Researcher: The target is a Bacillota protein containing an RNA polymerase sigma factor 70 region 4 type 2 domain. Its sequence is: MVKGVRKQDFWVYDTYPCSKFSISVESIKVIIENEILYQALDMLSGKRLEIILLSYFVELTDKEIGKIMSIPKSSVQYNRNVALQQMRKMMEEYTKE

The binder is an antibody Fv, with heavy (HC) and light (LC) chains each numbered sequentially. It starts as: VH: EVQLVESGGGLVQPGGSLRLSCAASGLTFINNRMRWVRQAPGKGLEWVSLININGNTVYADSVKGRFIISRHNSKNILYLQMNSLRAEDTAVYFCARSEFGTGKYVWGQGTAVTVSA VL: DIQLTQSPSFLSASVGDRVTITCRASQGLLRYFAWYQQKPGRAPKLLIYAATNLQSGVPSRFSGSGSGTVFTLTISSLQPEDFATYYCQQDYDYPETFGQGTKLEIK

This is the structural model for those sequences.
């Protein structure tokens, strides 16, 4: 099942000036050039950060992520949804200001 | 280069209050997760609290309801308001930040707090 | 809460020895794991981040290995300046936690 949020959806936030940041996940170097996105990702625990990076930057399914992280698919989905809600709330507050 | 300098430690009686400060120099203090970690004499490291850029806070159970972490973004200062202090709060308190996604702590030098009658 | 248990709690070894310290986690951490060295009266110093990566400026005799729930710090040839207490740390989930420490004494 394909998720409704993709790596391209995150790039919408790259239009803001930012410092260049990088992190490696599953042998893929993820480069974050959007400061707002960087700040949103930095809010997350390592568990939730990993889930977001695997889902939207590596583009794995919740089932595949659950296998990599040795947790149930339902736990992946729950933590992903919580992480997205936190990130969306922070990013919306930034744009209001 | 990022440097963190703690201050505000001292001797305080049980039930008293104390406010610790951590001054940061360097880039992006206000854009990073900041935290307090303490070390009781002769003991190991104990995480106390953190604050993210949105002001969201997380506390260790041992200090929840008594300690308040906060930050002043324009001054690059992190605070720890410690209320209802107990003898077991006696420790050196370090402030720290971590690099994005790695858990690499950059530590201050610590400030000592002694809670004694 | 994620519990980290280090073994041994105390270690006595000679200069030149190979030393291994183990940290066991109550759940899998992936790479959200670090090792720190602390000398008396000083702040902790980062040695290993993301489980296996050597921090810049740390001697190559230090190495980290492991994944999942078991992690090790190895000092391949112990030097006199390595006398310290070593801590493992996780930031996989809140609250962030440390191991209880391993005190390394040089014979």
């Amino acid at each position: 099942m394909v998720k409704g949020v993709r790596k391209q959806d995150f790039w919408v936030y790259d239009t803001y000036p930012c410092s260049k940041f990088s992190i490696s996940v599953e042998s893929i170097k993820v480069i974050i050039e959007n400061e707002i996105l960087y700040q949103a990702l930095d809010m997350l625990s390592g568990k939730r950060l990993e889930i977001i990076l695997l889902s939207y930057f590596v583009e794995l399914t919740d089932k595949e992520i659950g296998k990599i992280m040795s947790i149930p698919k339902s736990s992946v989905q729950y933590n992903r949804n919580v992480a997205l809600q936190q990130m969306r709330k922070m990013m919306e507050e930034y744009t209001k200001e | 280069e990022v440097q963190l300098v703690e201050s505000g430690g001292g001797l305080v009686q049980p039930g008293g209050s104390l406010r610790l400060s951590c001054a940061a120099s360097g880039l992006t203090f206000i854009n990073n997760r900041m935290r307090w970690v303490r070390q009781a004499p002769g003991k190991g490291l104990e995480w106390v609290s953190l604050i993210n850029i949105n002001g969201n806070t997380v506390y260790a159970d041992s200090v929840k309801g008594r300690f308040i972490i906060s930050r002043h973004n324009s001054k690059n200062i992190l605070y720890l308001q410690m209320n209802s202090l107990r003898a077991e709060d006696t420790a050196v308190y370090f402030c720290a930040r971590s690099e994005f996604g790695t858990g690499k702590y950059v530590w201050g030098q610590g400030t000592a707090v002694t809670v004694s009658a | 809460d994620i519990q980290l248990t280090q073994s041994p709690s105390f270690l006595s070894a000679s200069v030149g020895d190979r030393v291994t310290i183990t940290c066991r986690a109550s759940q899998g951490l992936l790479r959200y794991f670090a090792w720190y060295q602390q000398k008396p009266g000083r702040a902790p110093k980062l040695l290993i981040y993301a489980a296996t990566n050597l921090q810049s400026g740390v001697p190559s005799r230090f190495s980290g290995s492991g994944s999942g729930t078991v992690f090790t710090l190895t000092i391949s040839s112990l030097q006199p300046e390595d006398f310290a207490t070593y801590y493992c740390q996780q930031d996989y989930d809140y609250p962030e936690t440390f191991g209880q420490g391993t005190k390394l004494e040089i014979k």

Where does it sit?

Modeller: On a mostly helical surface. HC meets the target around Gln39, Asp42 and Met43, while LC covers target Ser45, Gly46, Lys47, Glu50 and Met69. Nothing here is measured; structures and outcomes alike are predictions. Each variant is built on and compared with the reference, the best design so far.

Researcher: Assume LC Y94V is introduced. Is binding predicted to drop?

Modeller: No, it is predicted to stay level. LC Tyr94 rests against target Ser45, which valine only grazes. HC Arg33 trades a hydrogen bond to the target's Leu44 backbone for contact with target Met43. The starting design remains the reference.

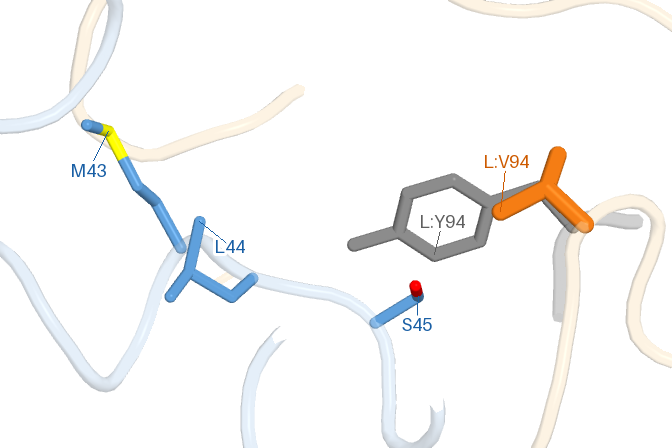
LC Y94V, with the old side chain gray, the new one orange, and target Met43, Leu44 and Ser45 blue. Throughout, dashed lines are the polar contacts of just the one model drawn; the text goes by what most predictions agree on, which may be fewer bonds.

Researcher: Can HC I53P+N54K out-bind the reference in the predictions?

Modeller: Yes, and it becomes the reference. Proline keeps isoleucine's contact with target Gln39. HC Asn54 lies against target Met43 and Met90, whereas lysine lies along target Gln39 and Tyr94. HC Leu50 now meets target Met43, and HC Arg33 gives up its bond to target Leu44 but gains a salt bridge with target Asp42. That charge pairing may help, though neither mutation can be credited alone.

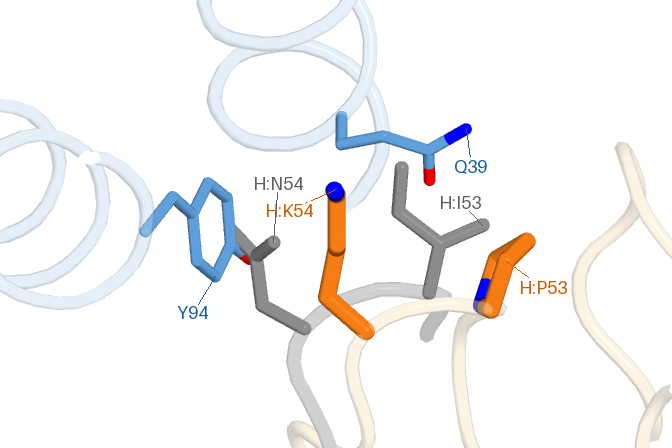
HC I53P+N54K beside target Gln39 and Tyr94, with the old binder laid onto the new pose.

Researcher: Does HC N56W lose predicted affinity?

Modeller: Yes, so it is dropped. HC Asn56 touches target Met43 and Met90 and hydrogen-bonds to target Tyr94. Tryptophan also reaches target Gln39, Ala40 and Glu93, but the hydrogen bonds from HC positions 52 and 56 to target Tyr94 disappear, and HC Phe100 leaves target Ile32. The bulk seems to disturb more than it adds.

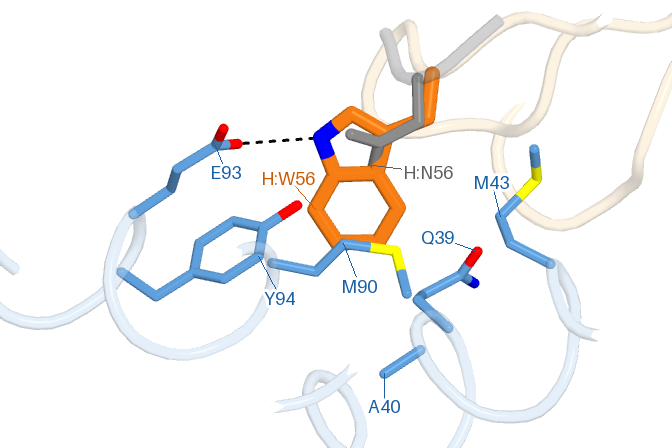
HC N56W among target Gln39, Ala40, Met43, Met90, Glu93 and Tyr94.

Researcher: Suppose LC Y32R is introduced. Is binding expected to fall?

Modeller: Yes, it is expected to fall, and the reference stands. LC Tyr32 hydrogen-bonds to the target's Gly46 backbone and to its Glu50. Arginine loses the backbone bond and forms a salt bridge with Glu50, while LC Arg31 loses its own. One charge pair apparently just replaces another.

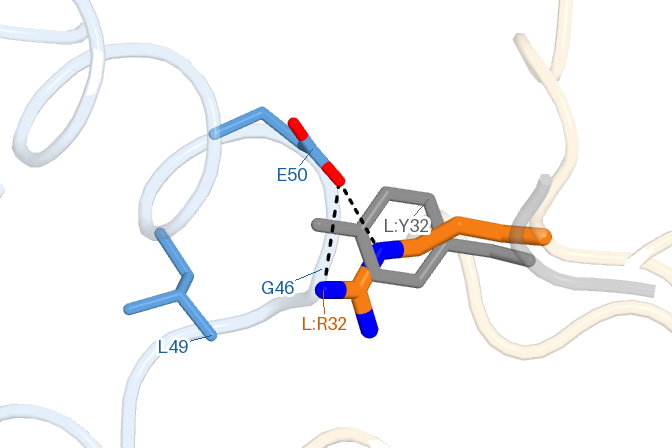
LC Y32R beside target Gly46, Leu49 and Glu50.

Researcher: Is LC R31H+Y94L predicted to out-bind the reference?

Modeller: No, it falls far short and is discarded. In the reference, LC Arg31 pairs with target Glu50 and bonds to the target's Ser24 backbone, while LC Tyr94 bonds to the target's Met43 backbone. The variant cannot be placed reliably, so its contacts are unknown and the blame cannot be divided.

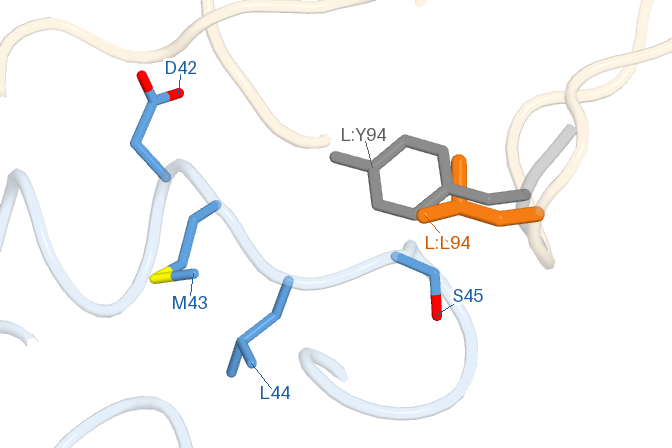
LC Y94L near target Asp42, Met43, Leu44 and Ser45.

Researcher: Does LC L30F lose computed affinity?

Modeller: No, it gains, and the mutation is carried forward. LC Leu30 sits against target Glu50 and Met69. Phenylalanine keeps both and reaches target Ile68, so the larger ring probably covers this hydrophobic patch more fully.

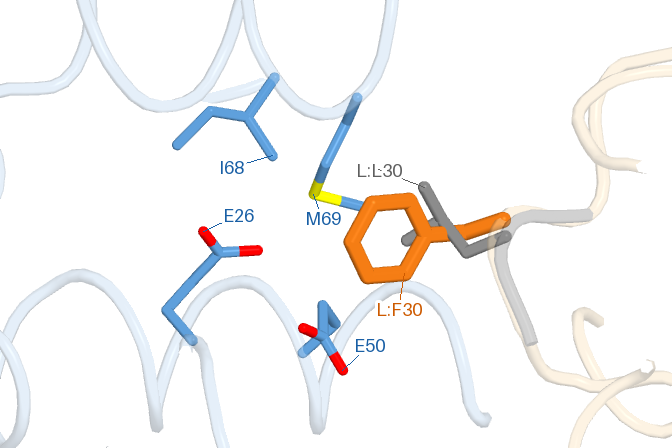
LC L30F with target Glu26, Glu50, Ile68 and Met69.

Researcher: With HC K54L, is binding predicted to drop?

Modeller: Yes, a drop is predicted, so lysine stays. Leucine touches the same target residues, Gln39 and Tyr94, but HC Asn52 and Asn56 stop hydrogen-bonding to that tyrosine. A new salt bridge from LC Asp93 to target Lys47 seems insufficient to compensate.

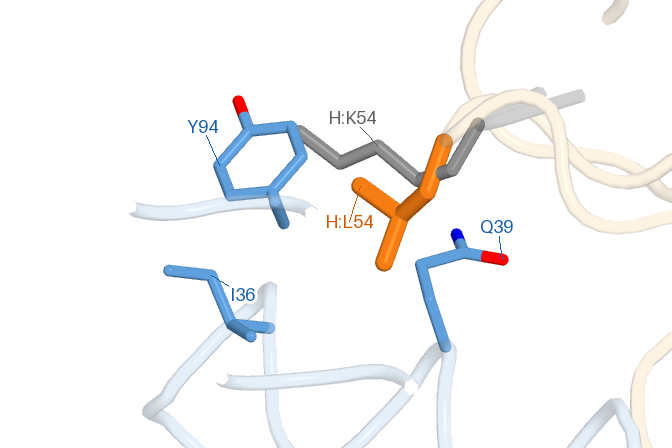
HC K54L beside target Ile36, Gln39 and Tyr94.

Researcher: With LC Phe30 in place, can HC N56W out-bind the reference?

Modeller: No, it is predicted to fall short again, and asparagine stays. Tryptophan adds contact with target Gln39 and Ala40, but HC positions 52 and 56 lose their hydrogen bonds to target Tyr94, and HC Phe100 loses target Ile32. New links from HC Lys54 to target Tyr94 and LC Asp93 to target Lys47 apparently do not cover the cost.

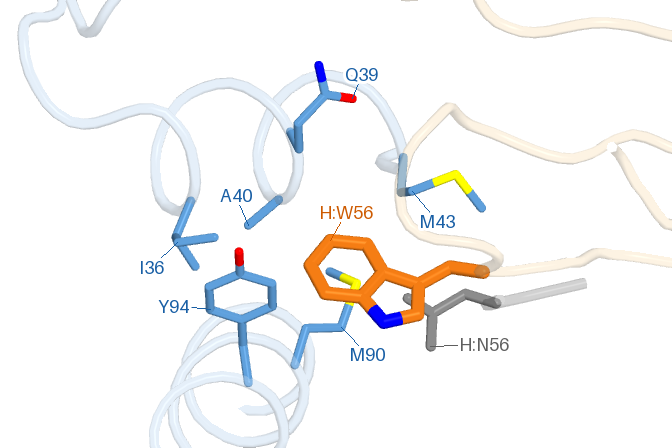
HC N56W among target Gln39, Ala40, Met43, Met90 and Tyr94.

Researcher: Does HC N31I + LC Y94N lose affinity?

Modeller: Yes, the predicted loss is large, and neither mutation is kept. HC Asn31 only brushes target Tyr38 and Gln39, while LC Tyr94 engages target Met43 and Ser45. That makes the LC mutation a plausible suspect, but no dependable bound structure emerges, and the effects cannot be separated.

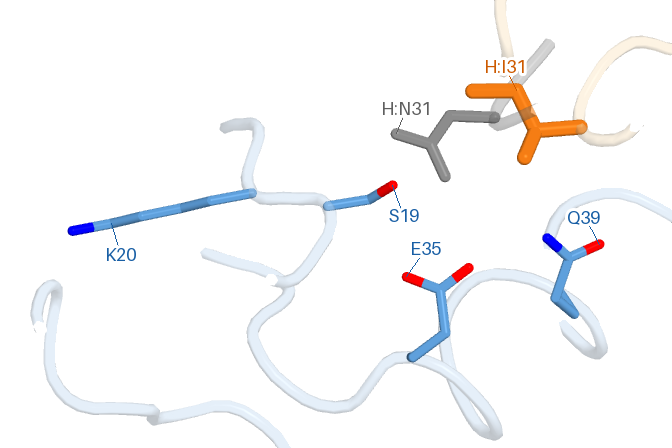
HC N31I near target Ser19, Lys20, Glu35 and Gln39.

Researcher: Assume HC R33L + LC R31G. Is binding predicted to weaken?

Modeller: Yes, it is predicted to weaken, so both arginines stay. Leucine still touches target Asp42 but cannot form HC Arg33's salt bridge or hydrogen bond. Glycine loses LC Arg31's bridge to target Glu50. The binder shifts, with HC Asn52 gaining hydrogen bonds to target Gln39 and Asp42 and HC Phe100 leaving target Ile32. Lost charge pairing is a likely cause, though each mutation's share is unknown.

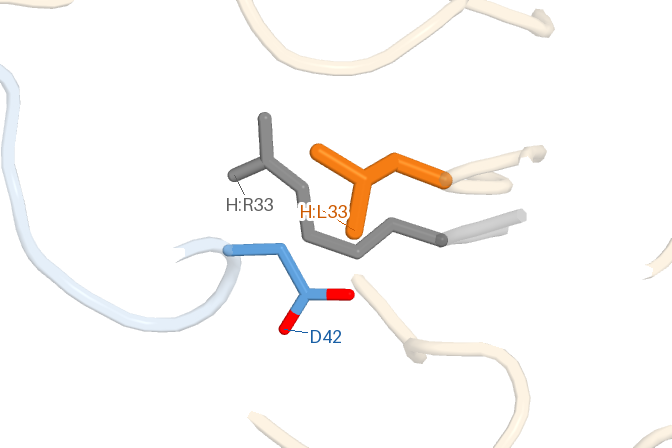
HC R33L beside target Asp42.

Researcher: Can HC P53R out-bind the reference?

Modeller: No, the prediction is a tie, and proline stays. Proline rests on target Gln39; arginine bonds to it through the binder's backbone and forms a salt bridge with target Glu35. The contacts do not explain why these additions bring no gain.

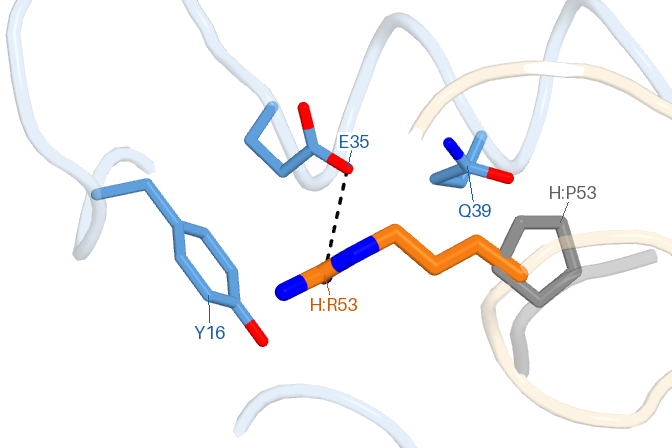
HC P53R with target Tyr16, Glu35 and Gln39.

Researcher: Does LC Y94A lose modelled affinity?

Modeller: Yes, a great deal, so tyrosine stays. Alanine keeps neither the hydrogen bond to the target's Met43 backbone nor the contact with its Ser45. The binder shifts, separating HC Leu50 from target Met43 and HC Lys54 from target Gln39, and breaking HC Asn52's bond to target Tyr94. Since valine ties in the starting design, some bulk may matter more than the hydroxyl, although the backgrounds differ.

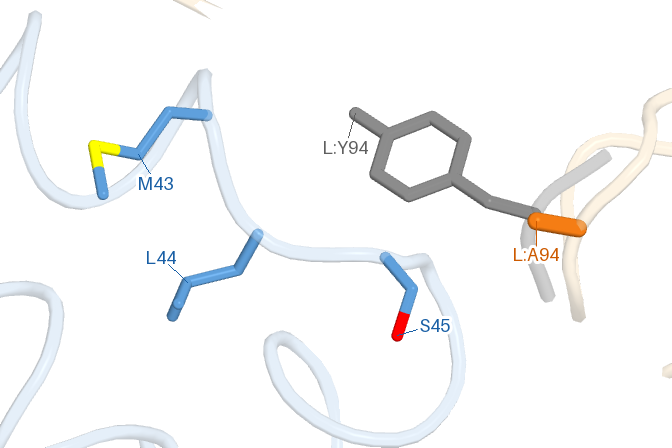
LC Y94A beside target Met43, Leu44 and Ser45.

Researcher: Suppose HC F100G+G101R is introduced. Is binding predicted to drop?

Modeller: Yes, a steep drop is predicted, and the reference holds. HC Phe100 nestles among target Ile23, Ile32, Tyr38, Leu41 and Asp42, where glycine makes no lasting contact. Replacing the lightly engaged HC Gly101, arginine bonds to the target backbone at Asp42 and Leu44 and touches target Leu49. LC Asp91 loses its bond to target Gly46. Emptying a hydrophobic pocket is probably the main cost, though the pair does not isolate it.

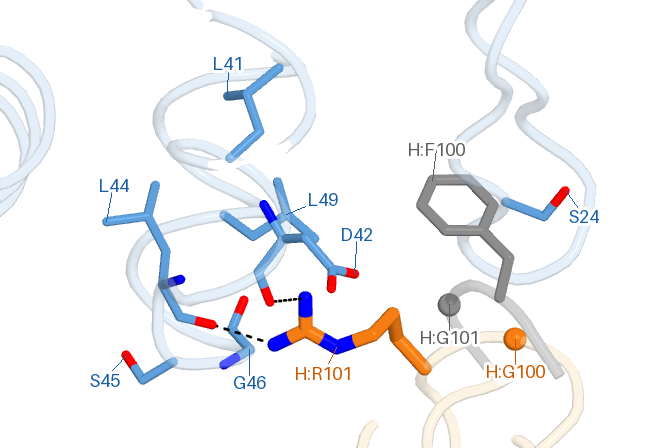
HC F100G+G101R near target Leu41, Asp42, Leu44 and Leu49, with the old binder laid onto the new pose.

Researcher: Can LC Y32R, made on the present reference, out-bind it?

Modeller: Yes, it is predicted to, and it becomes the reference. Arginine again replaces tyrosine's hydrogen bonds to target Gly46 and Glu50 with a salt bridge to Glu50. This time LC Arg31 keeps its bridge, and both arginines lie against that glutamate. The only sequence difference from the earlier attempt is LC Phe30, which may position the loop so they can share it.

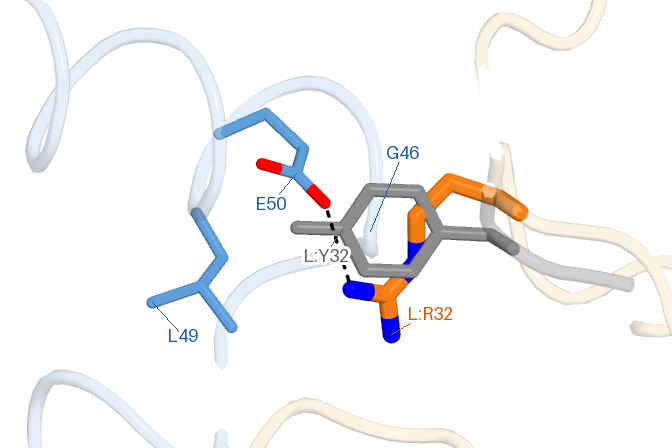
LC Y32R beside target Gly46, Leu49 and Glu50.

Researcher: Does LC F30D lose affinity?

Modeller: Yes, predicted affinity falls sharply, so phenylalanine stays. Its ring covers target Glu50, Ile68 and Met69, whereas the aspartate variant finds no trustworthy placement. A small acid presumably suits neither the hydrophobic patch nor the neighbouring negative charge.

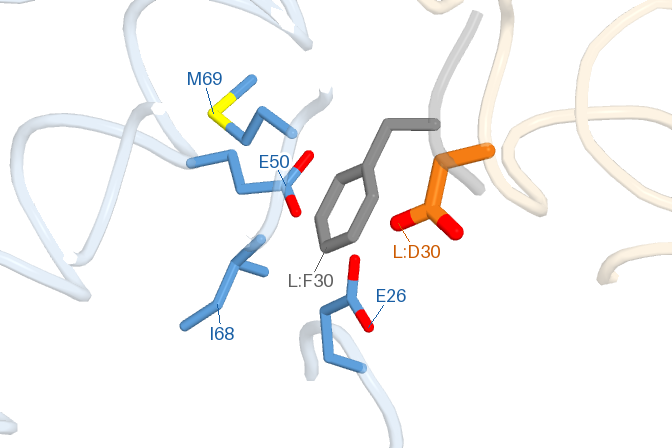
LC F30D with target Glu26, Glu50, Ile68 and Met69.

Researcher: Assume LC D91L. Is binding expected to decline?

Modeller: Yes, a large decline is expected, and aspartate stays. LC Asp91 shares a backbone-to-backbone hydrogen bond with target Gly46, which leucine scarcely reaches, and HC Asn56 no longer rests against target Tyr94. Leucine has the same backbone atoms, so the effect is probably indirect, perhaps through loop shape.

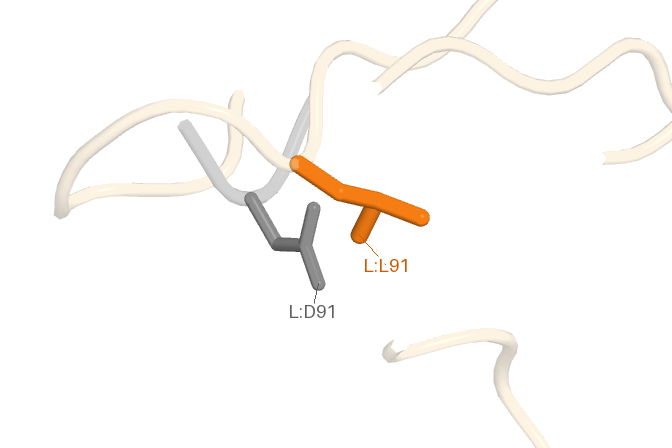
LC D91L, with no target residue close enough to be drawn.

Researcher: Can HC R33K out-bind the reference?

Modeller: No, they tie in the predictions, and arginine stays. Lysine keeps the hydrogen bond to the target's Asp42 backbone but loses the salt bridge and packing there, which suggests that this bridge is dispensable.

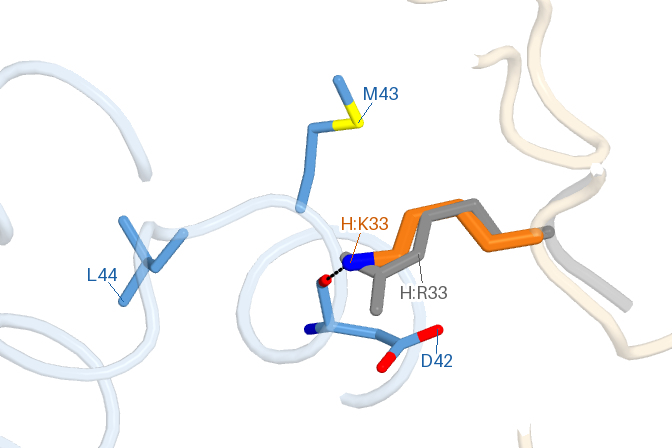
HC R33K beside target Asp42, Met43 and Leu44.

Researcher: Which design is best overall?

Modeller: The one carrying HC I53P+N54K and LC L30F+Y32R. It is predicted to bind far better than the start, with a confidently modelled interface. Its sequence is: VH: EVQLVESGGGLVQPGGSLRLSCAASGLTFINNRMRWVRQAPGKGLEWVSLINPKGNTVYADSVKGRFIISRHNSKNILYLQMNSLRAEDTAVYFCARSEFGTGKYVWGQGTAVTVSA VL: DIQLTQSPSFLSASVGDRVTITCRASQGLFRRFAWYQQKPGRAPKLLIYAATNLQSGVPSRFSGSGSGTVFTLTISSLQPEDFATYYCQQDYDYPETFGQGTKLEIK

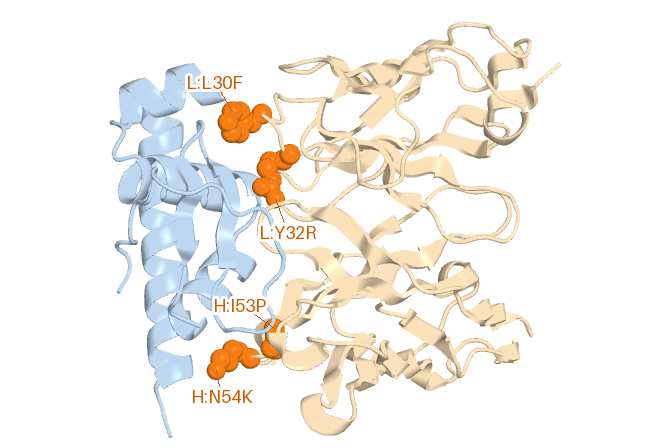
The final complex, with the target pale blue, the binder pale orange and side chains that differ from the start as orange spheres.

Researcher: What does this target want from a binder?

Modeller: The predictions favor aromatic rings on its hydrophobic patches: HC Phe100 against target Ile23, Ile32, Tyr38 and Leu41, and LC Phe30 against target Ile68 and Met69. They favor positive charge at its acids: arginine or lysine at HC position 33 by target Asp42, and LC Arg31 and Arg32 at target Glu50, with Arg32 helping only once LC Phe30 is present.

Around target Gln39 and Tyr94, they favor HC Pro53 with Lys54, though arginine does as well at 53, and the small, polar HC Asn52 and Asn56. Along target Met43 to Lys47, the favored design holds the backbone through LC Asp91, Tyr92 and Tyr94.

They argue against tryptophan at HC 56, leucine at HC 54 or LC 91, aspartate at LC 30 and alanine at LC 94. Removing HC Phe100 or LC Arg31 also looks costly, though that rests on paired mutations. Extra contacts seem to help most when their neighbours' contacts survive.